Side-chain replacements in a minibinder against 3-hydroxybutyryl-CoA dehydrogenase

The target is 3-hydroxybutyryl-CoA dehydrogenase: MKLEDVKKIAVIGSGAMGNGIAQVCAQAGIKAVMVDIKQEFIDKGMATINKSLDTLVSKGKMTAEKKAEVIGNLSTSLNNAEAVKDVQVIIEAVPEIMSLKKTVCAEICAAAPADALFASNTSTMSISPRGPSMGVPGLGR

The starting binder is: GPSESKVRKMFEDALSILVESLAKEDGEIKEIVVYDPDDENYSPPGRIFLYSKKNPELVRAYKDILKEIAEEEGLKYRER

Here is the predicted structure of the unmutated complex.
Amino acid sequence: MKLEDVKKIAVIGSGAMGNGIAQVCAQAGIKAVMVDIKQEFIDKGMATINKSLDTLVSKGKMTAEKKAEVIGNLSTSLNNAEAVKDVQVIIEAVPEIMSLKKTVCAEICAAAPADALFASNTSTMSISPRGPSMGVPGLGR
Amino acid sequence: GPSESKVRKMFEDALSILVESLAKEDGEIKEIVVYDPDDENYSPPGRIFLYSKKNPELVRAYKDILKEIAEEEGLKYRER
């Protein structure tokens, strides 16, 4: 899979980092599903994106039609496994203190396409060679 | 769909957000280190993990972009 074959991305986390990444992807024409554990966090993330896009429109840097297209590239989910079934890239965008448990990471890896790229900025998550297609090793999750 | 240059710019922007997160957590970031998930060694903070079992071309594209970001930010780039 080449870079230009990436059509959809999952962003794990809807906070400052996650909603920013989701917005950048959507503005580039890449579908982005923004995932979090509570609807409240997702709603705040979407509100932040809408406010940012509204500012771009008000400054003449984006048309209202382009904003609608960008929003159309965004989706949300409360379910990691469902969100990652059809993505080419998964970006974990949570602070390290809120990093995914090993069991959640294994669920994501098992549900994602075998050729998906997983990128994370945290050292607390283990991505074992025995991981996504083979299940989670032991209770060390 | 979007052109290759637009997709590349999107990844540059997305990965720059990820790198800025590392800088905020550690205060000062001197390097970006990309770890192979097959390496059993624990990595310290300030690391980016890349994993793909079947897509080495996409992993290479991500590494190239991360290297470019590191150069632009005055950071060292290492693979381990």

Every structure and binding effect described here is predicted by computation rather than measured.

Step 1 applies A14M + Y51L to the starting binder, the first template, and computed binding goes down. In the binder's first helix, A14 only grazes target I21 and V24, while Y51, on its second strand, pairs backbone to backbone with target F118. The variant has no reliable pose. Methionine may crowd a space suited to alanine, but the two effects cannot be separated.

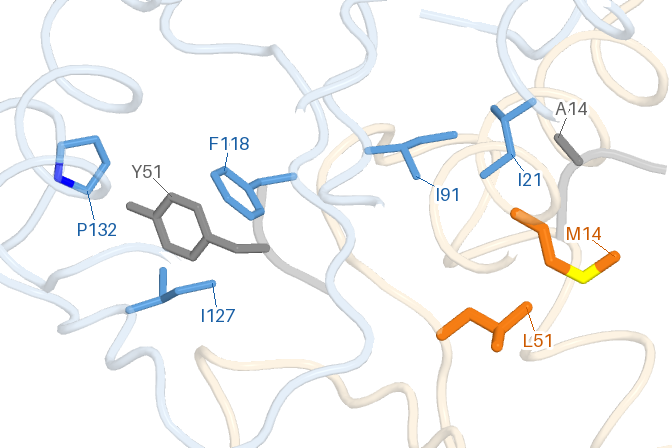
A14M + Y51L, laid onto the earlier pose near target I21, I91 and F118, with old side chains gray, new ones orange and target residues blue. Each close-up shows one of several predicted models, with close polar atoms joined by dashes; the description keeps to bonds found in a majority of the models.

Step 2, F49Y + Y51M, is predicted to be neutral. Both strand positions keep their backbone hydrogen bonds, to target S120 and F118 respectively. The ring at 49 moves from target I127 to T122 and M125, and the methionine reaches target C109. Strand pairing uses main-chain atoms, which may explain the tolerance. The template stays.

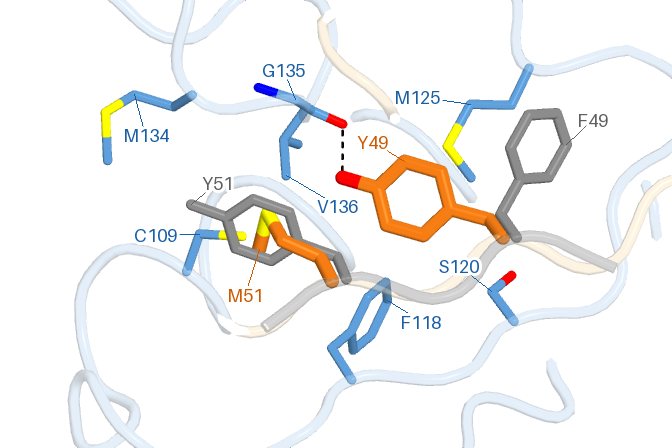
F49Y + Y51M with target C109, F118, S120 and M125.

With R47G + E73L in step 3, computed binding goes up sharply. R47, on the binder's second strand, hardly meets target S120, N121 and T122, whereas G47 hydrogen-bonds through its backbone to target T122. Shedding a long side chain plausibly lets the strands pair further along. Position 73, in the second helix, has no lasting target contact before or after, though an indirect contribution is possible. This variant becomes the template.

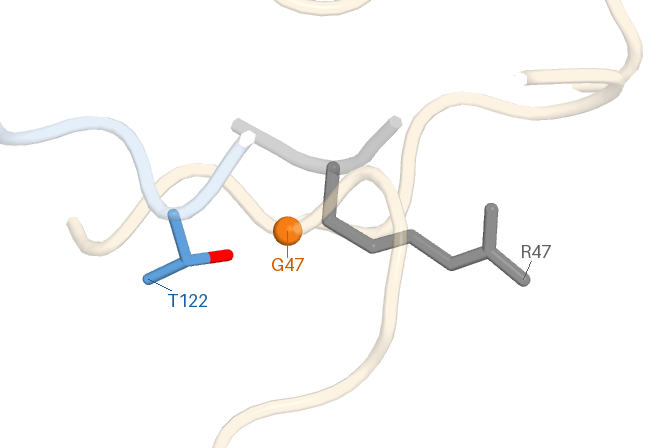
R47G beside target T122.

Step 4, E4D + D38S, ranks lower than the new template. Binder E4, in the first helix, lies against the target's own E4, and aspartate preserves that meeting of negative charges. Loop position 38 stays clear of the target either way. The contacts do not explain the decline, and the template is unchanged.

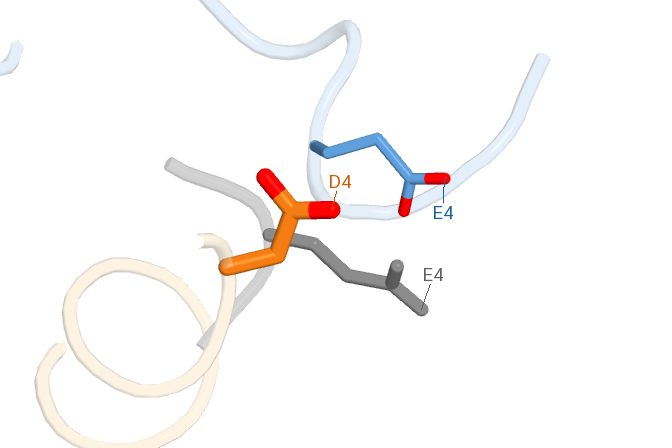
Binder replacement E4D beside target E4.

In step 5, L22Q + Y51I + I65L is predicted to be deleterious. In the first helix, glutamine trades leucine's packing on target N121 for hydrogen bonds to target N121 and S123. I51 rests against target L117 but lacks the backbone bond to target F118, and position 65 loses a faint touch on target L3. The pose moves, and binder L50 leaves target A119. The new polar bonds apparently cannot offset disturbed strand pairing, so the variant is dropped.

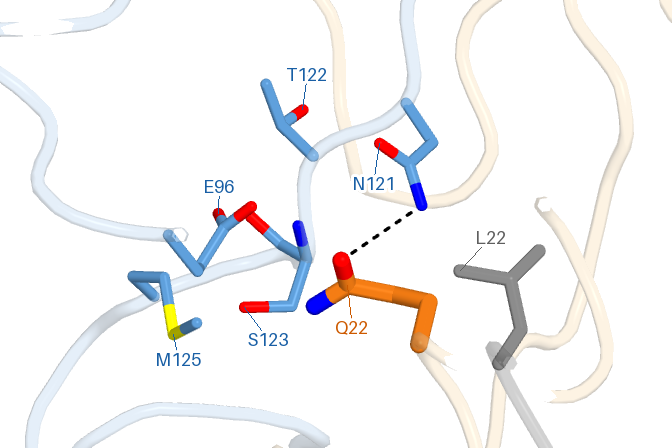
L22Q with target N121, T122 and S123.

Step 6 brings S43P + Y51F, which scores below the template. Proline turns a slight loop contact into packing against target T122 and M125, and F51 retains the backbone bond to target F118. Nothing in these contacts accounts for the loss, although proline could restrict the loop unfavorably. Neither replacement is kept.

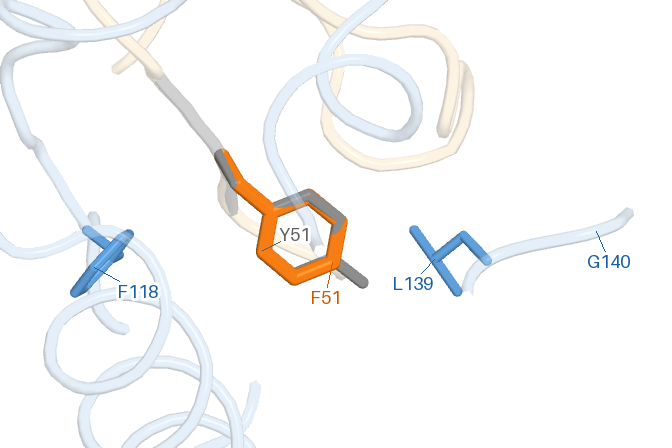
Y51F near target F118, L139 and G140.

N55S + Y62F + K76S, in step 7, is predicted to be beneficial. In the loop after the second strand, S55 keeps asparagine's hydrogen bonds to the backbone of target M1 and D115. In the second helix, F62 sits against target L3, V89 and L117 as tyrosine does, and this nonpolar patch may prefer a ring without a hydroxyl. Position 76 makes no stable target contact, and binder S52 gains packing on target L117. No replacement can be credited alone, and all three enter the template.

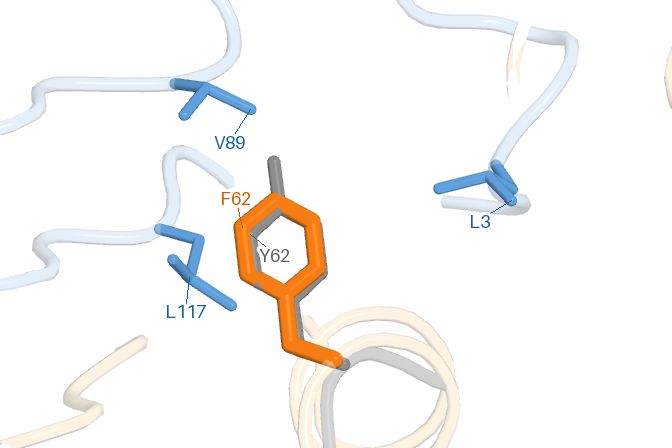
Y62F among target L3, V89 and L117.

Step 8, L22F + F49Y + Y51F, leaves computed binding about level. F22 lies against target N121 as leucine does, and both strand residues keep their backbone bonds. F51 still touches target C109 but gives up tyrosine's packing on target L139 and its hydrogen bond to the target G138 backbone. Those contacts seem dispensable here, which makes S43P the likelier problem in step 6, albeit on a different template. Nothing is carried forward.

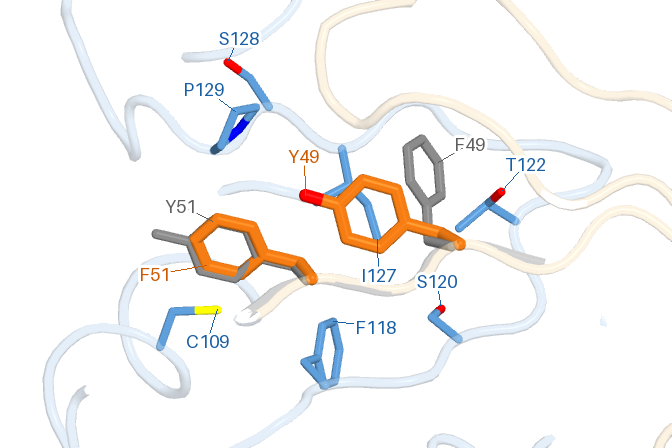
F49Y + Y51F with target C109, F118, S120 and T122.

Computed binding goes down with L18Y + I65K in step 9. L18, in the first helix, packs against target N121. Tyrosine also reaches target M17, I21, I91 and S120, and hydrogen-bonds to the backbone of target E92, S120 and N121. However, the same helix loses contacts from binder R8 to target L3 and from binder M10 to target V24, while K65 no longer brushes target L3. The large ring may gain local contacts at the expense of the helix's overall fit. The template stands.

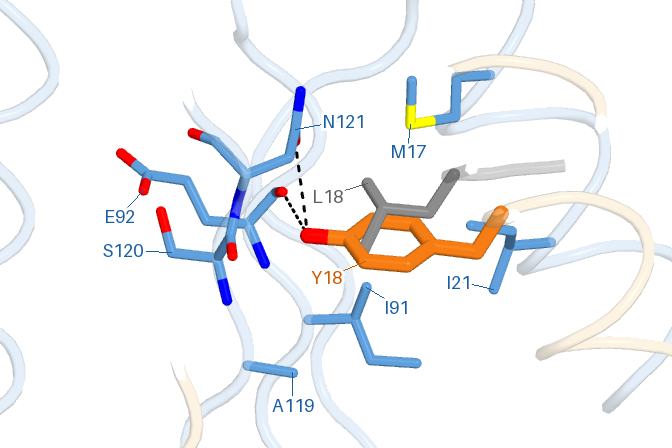
L18Y amid target M17, I21, I91, E92, S120 and N121.

Step 10, I17L + L18D, ranks lower. Binder I17 covers target M17, G20 and I21, but leucine misses target M17. D18 touches that methionine and hydrogen-bonds to target N121, while binder D13 loses target V24. Placing a carboxylate in partly nonpolar surroundings probably costs more than the bond returns. The pair is discarded.

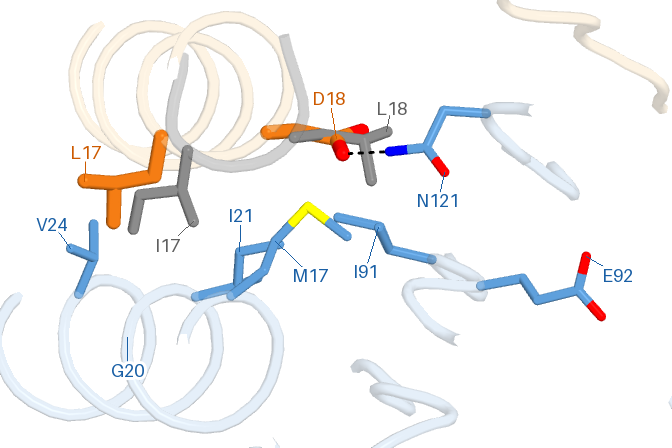
I17L + L18D with target M17, G20, I21 and N121.

In step 11, V7W + I17M + S21L scores far below the template. All three lie in the first helix. W7 leaves target L3 for target E4 and I30, binder M17 trades target M17 for V24, and L21 adds target A93 and N121 to serine's contact with target M17. Binder P2 comes away from target G29 and I30. The added bulk may unseat the helix, although the blame cannot be divided. None is retained.

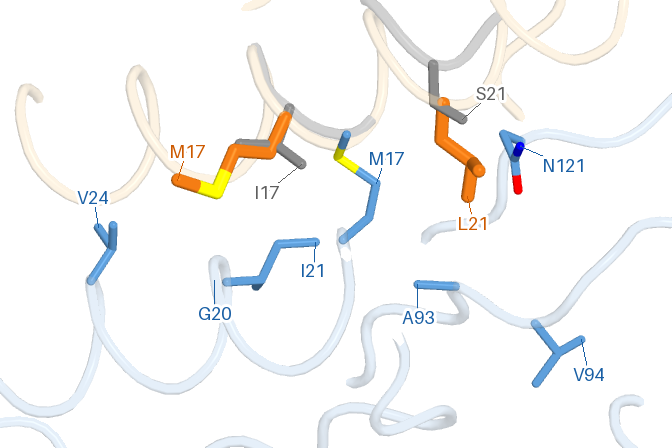
I17M + S21L near target M17, I21, V24, A93 and N121.

V7T + Y51F makes little predicted difference in step 12. Threonine, shaped much like valine, stays on target L3. F51 again keeps its backbone bond to target F118 while losing target G138 and L139. The pose shifts, and binder G47 loses its strand bond to target T122 as binder S21 and K53 gain hydrogen bonds to target N121 and C109. These changes may roughly cancel, and the template remains.

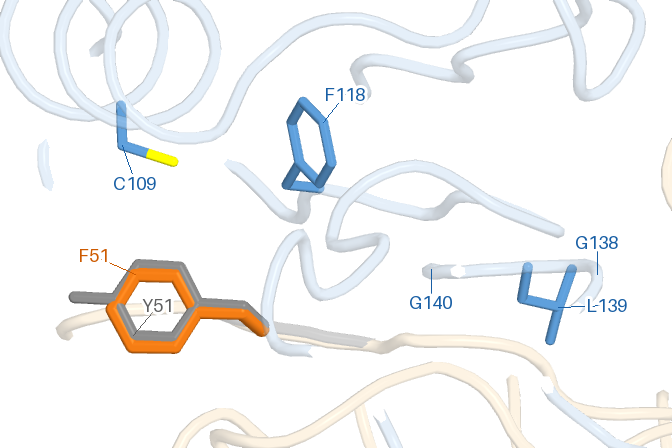
Y51F with target C109, F118, G138 and L139.

Step 13, F49Y + K54G + E57D, ranks alongside the template. Y49 moves its packing to target F118 while staying paired with target S120. Loop residue G54 loses lysine's packing against target A114 and D115 but preserves the backbone bond to target A114. Position 57 only skims the target's N-terminus in either form. Main-chain bonding again appears to matter more than these side chains, and the template is kept.

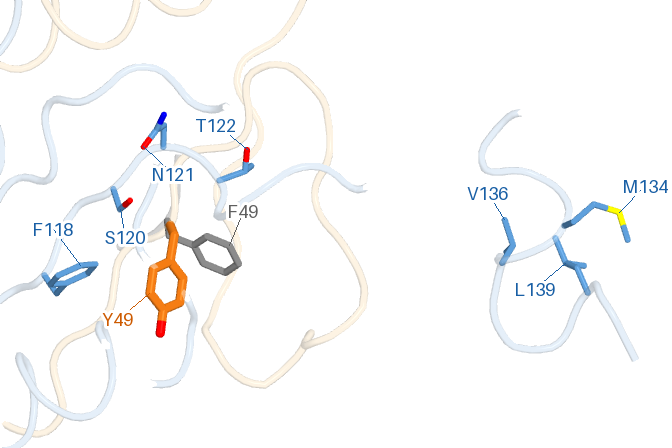
F49Y near target F118, S120 and T122.

For S43N + G46Q + L50W, in step 14, computed binding goes down steeply. Loop position 43 remains off the target, and 46 still just brushes target T122 and S123. On the strand, L50 rests on target A119, whereas tryptophan meets target C105 and F118 instead. The pose changes, and binder residues 53 to 55 lose contacts with target A114 and D115, including the backbone bond from K54. An oversized side chain at 50 is a plausible cause, though losing a flexible glycine could also matter. The variant is set aside.

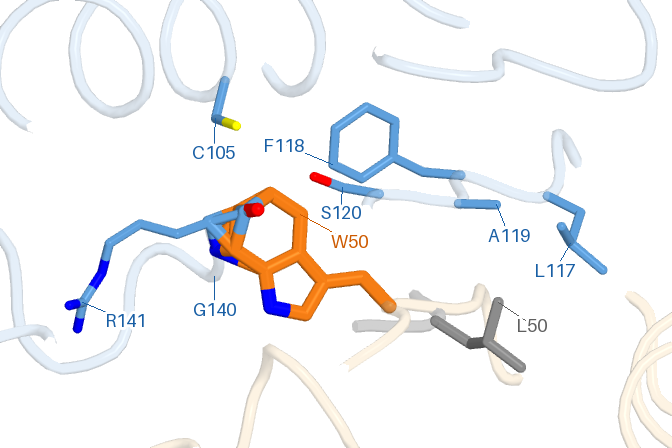
L50W near target C105, F118 and A119.

Step 15, D26E + P44G, scores above the template. In the first helix, D26 scarcely reaches target S123. Glutamate, longer by one methylene, packs against target T124 and hydrogen-bonds to both its side chain and backbone. G44 comes lightly up to target T124 and M125, the backbone of binder G46 bonds to target T124, and binder I48 meets target N121. Longer reach and a more flexible loop may act together, and both replacements join the template.

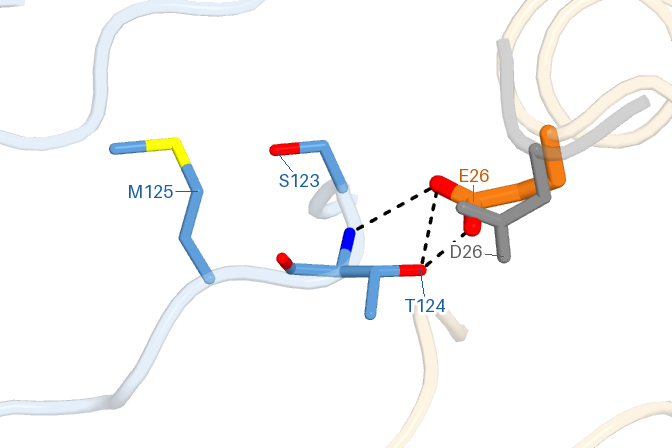
D26E beside target S123, T124 and M125.

P45A + A61R is predicted to be neutral in step 16. Loop position 45 stays at the fringe of target S123 and T124, and arginine in the second helix touches target L3 as alanine does. Binder S21 and E25 gain hydrogen bonds to target N121, but binder G46 loses its bond to target T124 and binder L58 leaves target M1 and L3. Gains and losses seem to balance, so the template carries on.

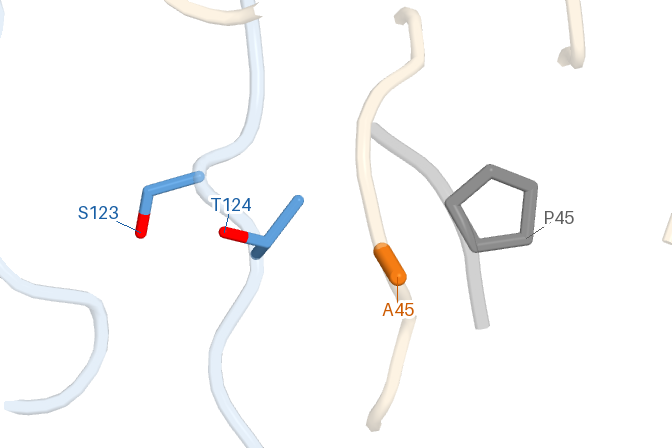
P45A next to target S123 and T124.

Step 17, P2Y + Y51V + S52Y, ranks much lower. Near the binder's N-terminus, Y2 keeps proline's contact with target I30 and adds a hydrogen bond to the target G29 backbone. V51 remains paired with target F118. Y52, however, lacks serine's hydrogen bond to the target A116 backbone and hardly touches target L117. The pose moves, and binder E26 loses its bonds to target T124. A ring may not fit where serine sits at the strand's end, though that replacement is not tested alone. All three are dropped.

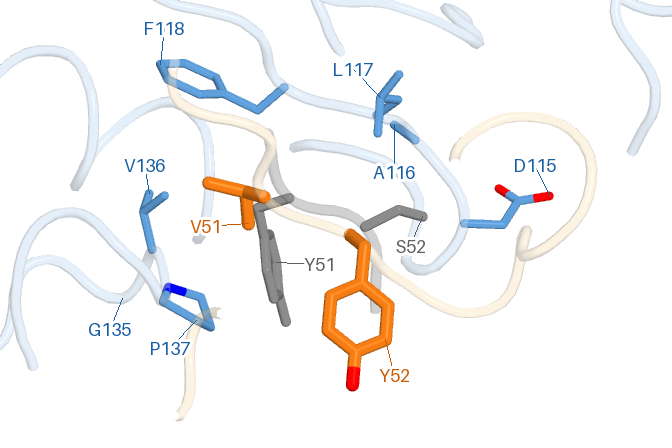
Y51V + S52Y with target A116, L117 and F118.

In step 18, E26D + F49L + V59P is predicted to be deleterious. The shorter D26 gives up the hydrogen bonds to target T124, as does binder G46. L49 stays paired with target S120 but exchanges target T122 and P132 for M134. P59 loses valine's packing on target L117 and puts a residue with no backbone NH into the second helix. The result fits a preference for glutamate at 26 without isolating it, and the template stays.

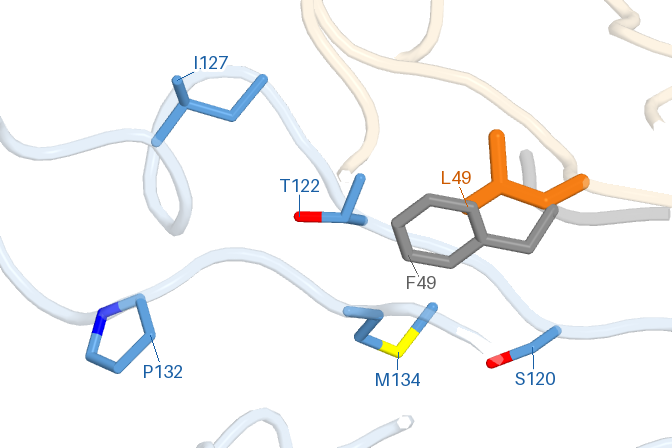
F49L among target S120, T122, P132 and M134.

The best design is the template from step 15, carrying D26E + P44G + R47G + N55S + Y62F + E73L + K76S. It has a confidently modelled interface, and its computed binding is far above that of the start.

Its sequence is: GPSESKVRKMFEDALSILVESLAKEEGEIKEIVVYDPDDENYSGPGGIFLYSKKSPELVRAFKDILKEIAEELGLSYRER

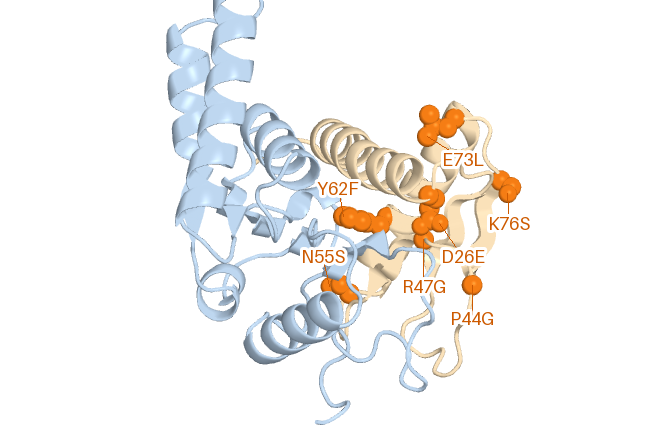
The whole final complex, with the target pale blue, the binder pale orange and side chains that differ from the start as orange spheres.

The predictions favor a binder that pairs a strand with the target's, joining binder 47, 49 and 51 to target T122, S120 and F118. They favor glycine at 47, leucine at 50 and serine at 52, while 49 accepts phenylalanine or tyrosine, and 51 tolerates tyrosine, methionine or, usually, phenylalanine. Around target T124, they favor glutamate at binder 26 together with glycine at 44.

They also favor closely fitted, mostly nonpolar helix faces. Binder V7, M10, F11 and I17 cover target L3, V6, M17, I21, V24 and V89, with L18 beside target N121 and small residues at binder 14 and 21. Binder L58, V59 and F62 gather on target L117, with L58 and F62 also reaching target L3. The features to avoid, each inferred from combined replacements, are extra bulk at binder 7, 14, 18, 21, 50 or 52, a negative charge at 18, isoleucine, leucine or valine at 51, and proline at 43 or 59. Added contacts seldom improve computed binding when they come with a loss of strand pairing or helix packing elsewhere.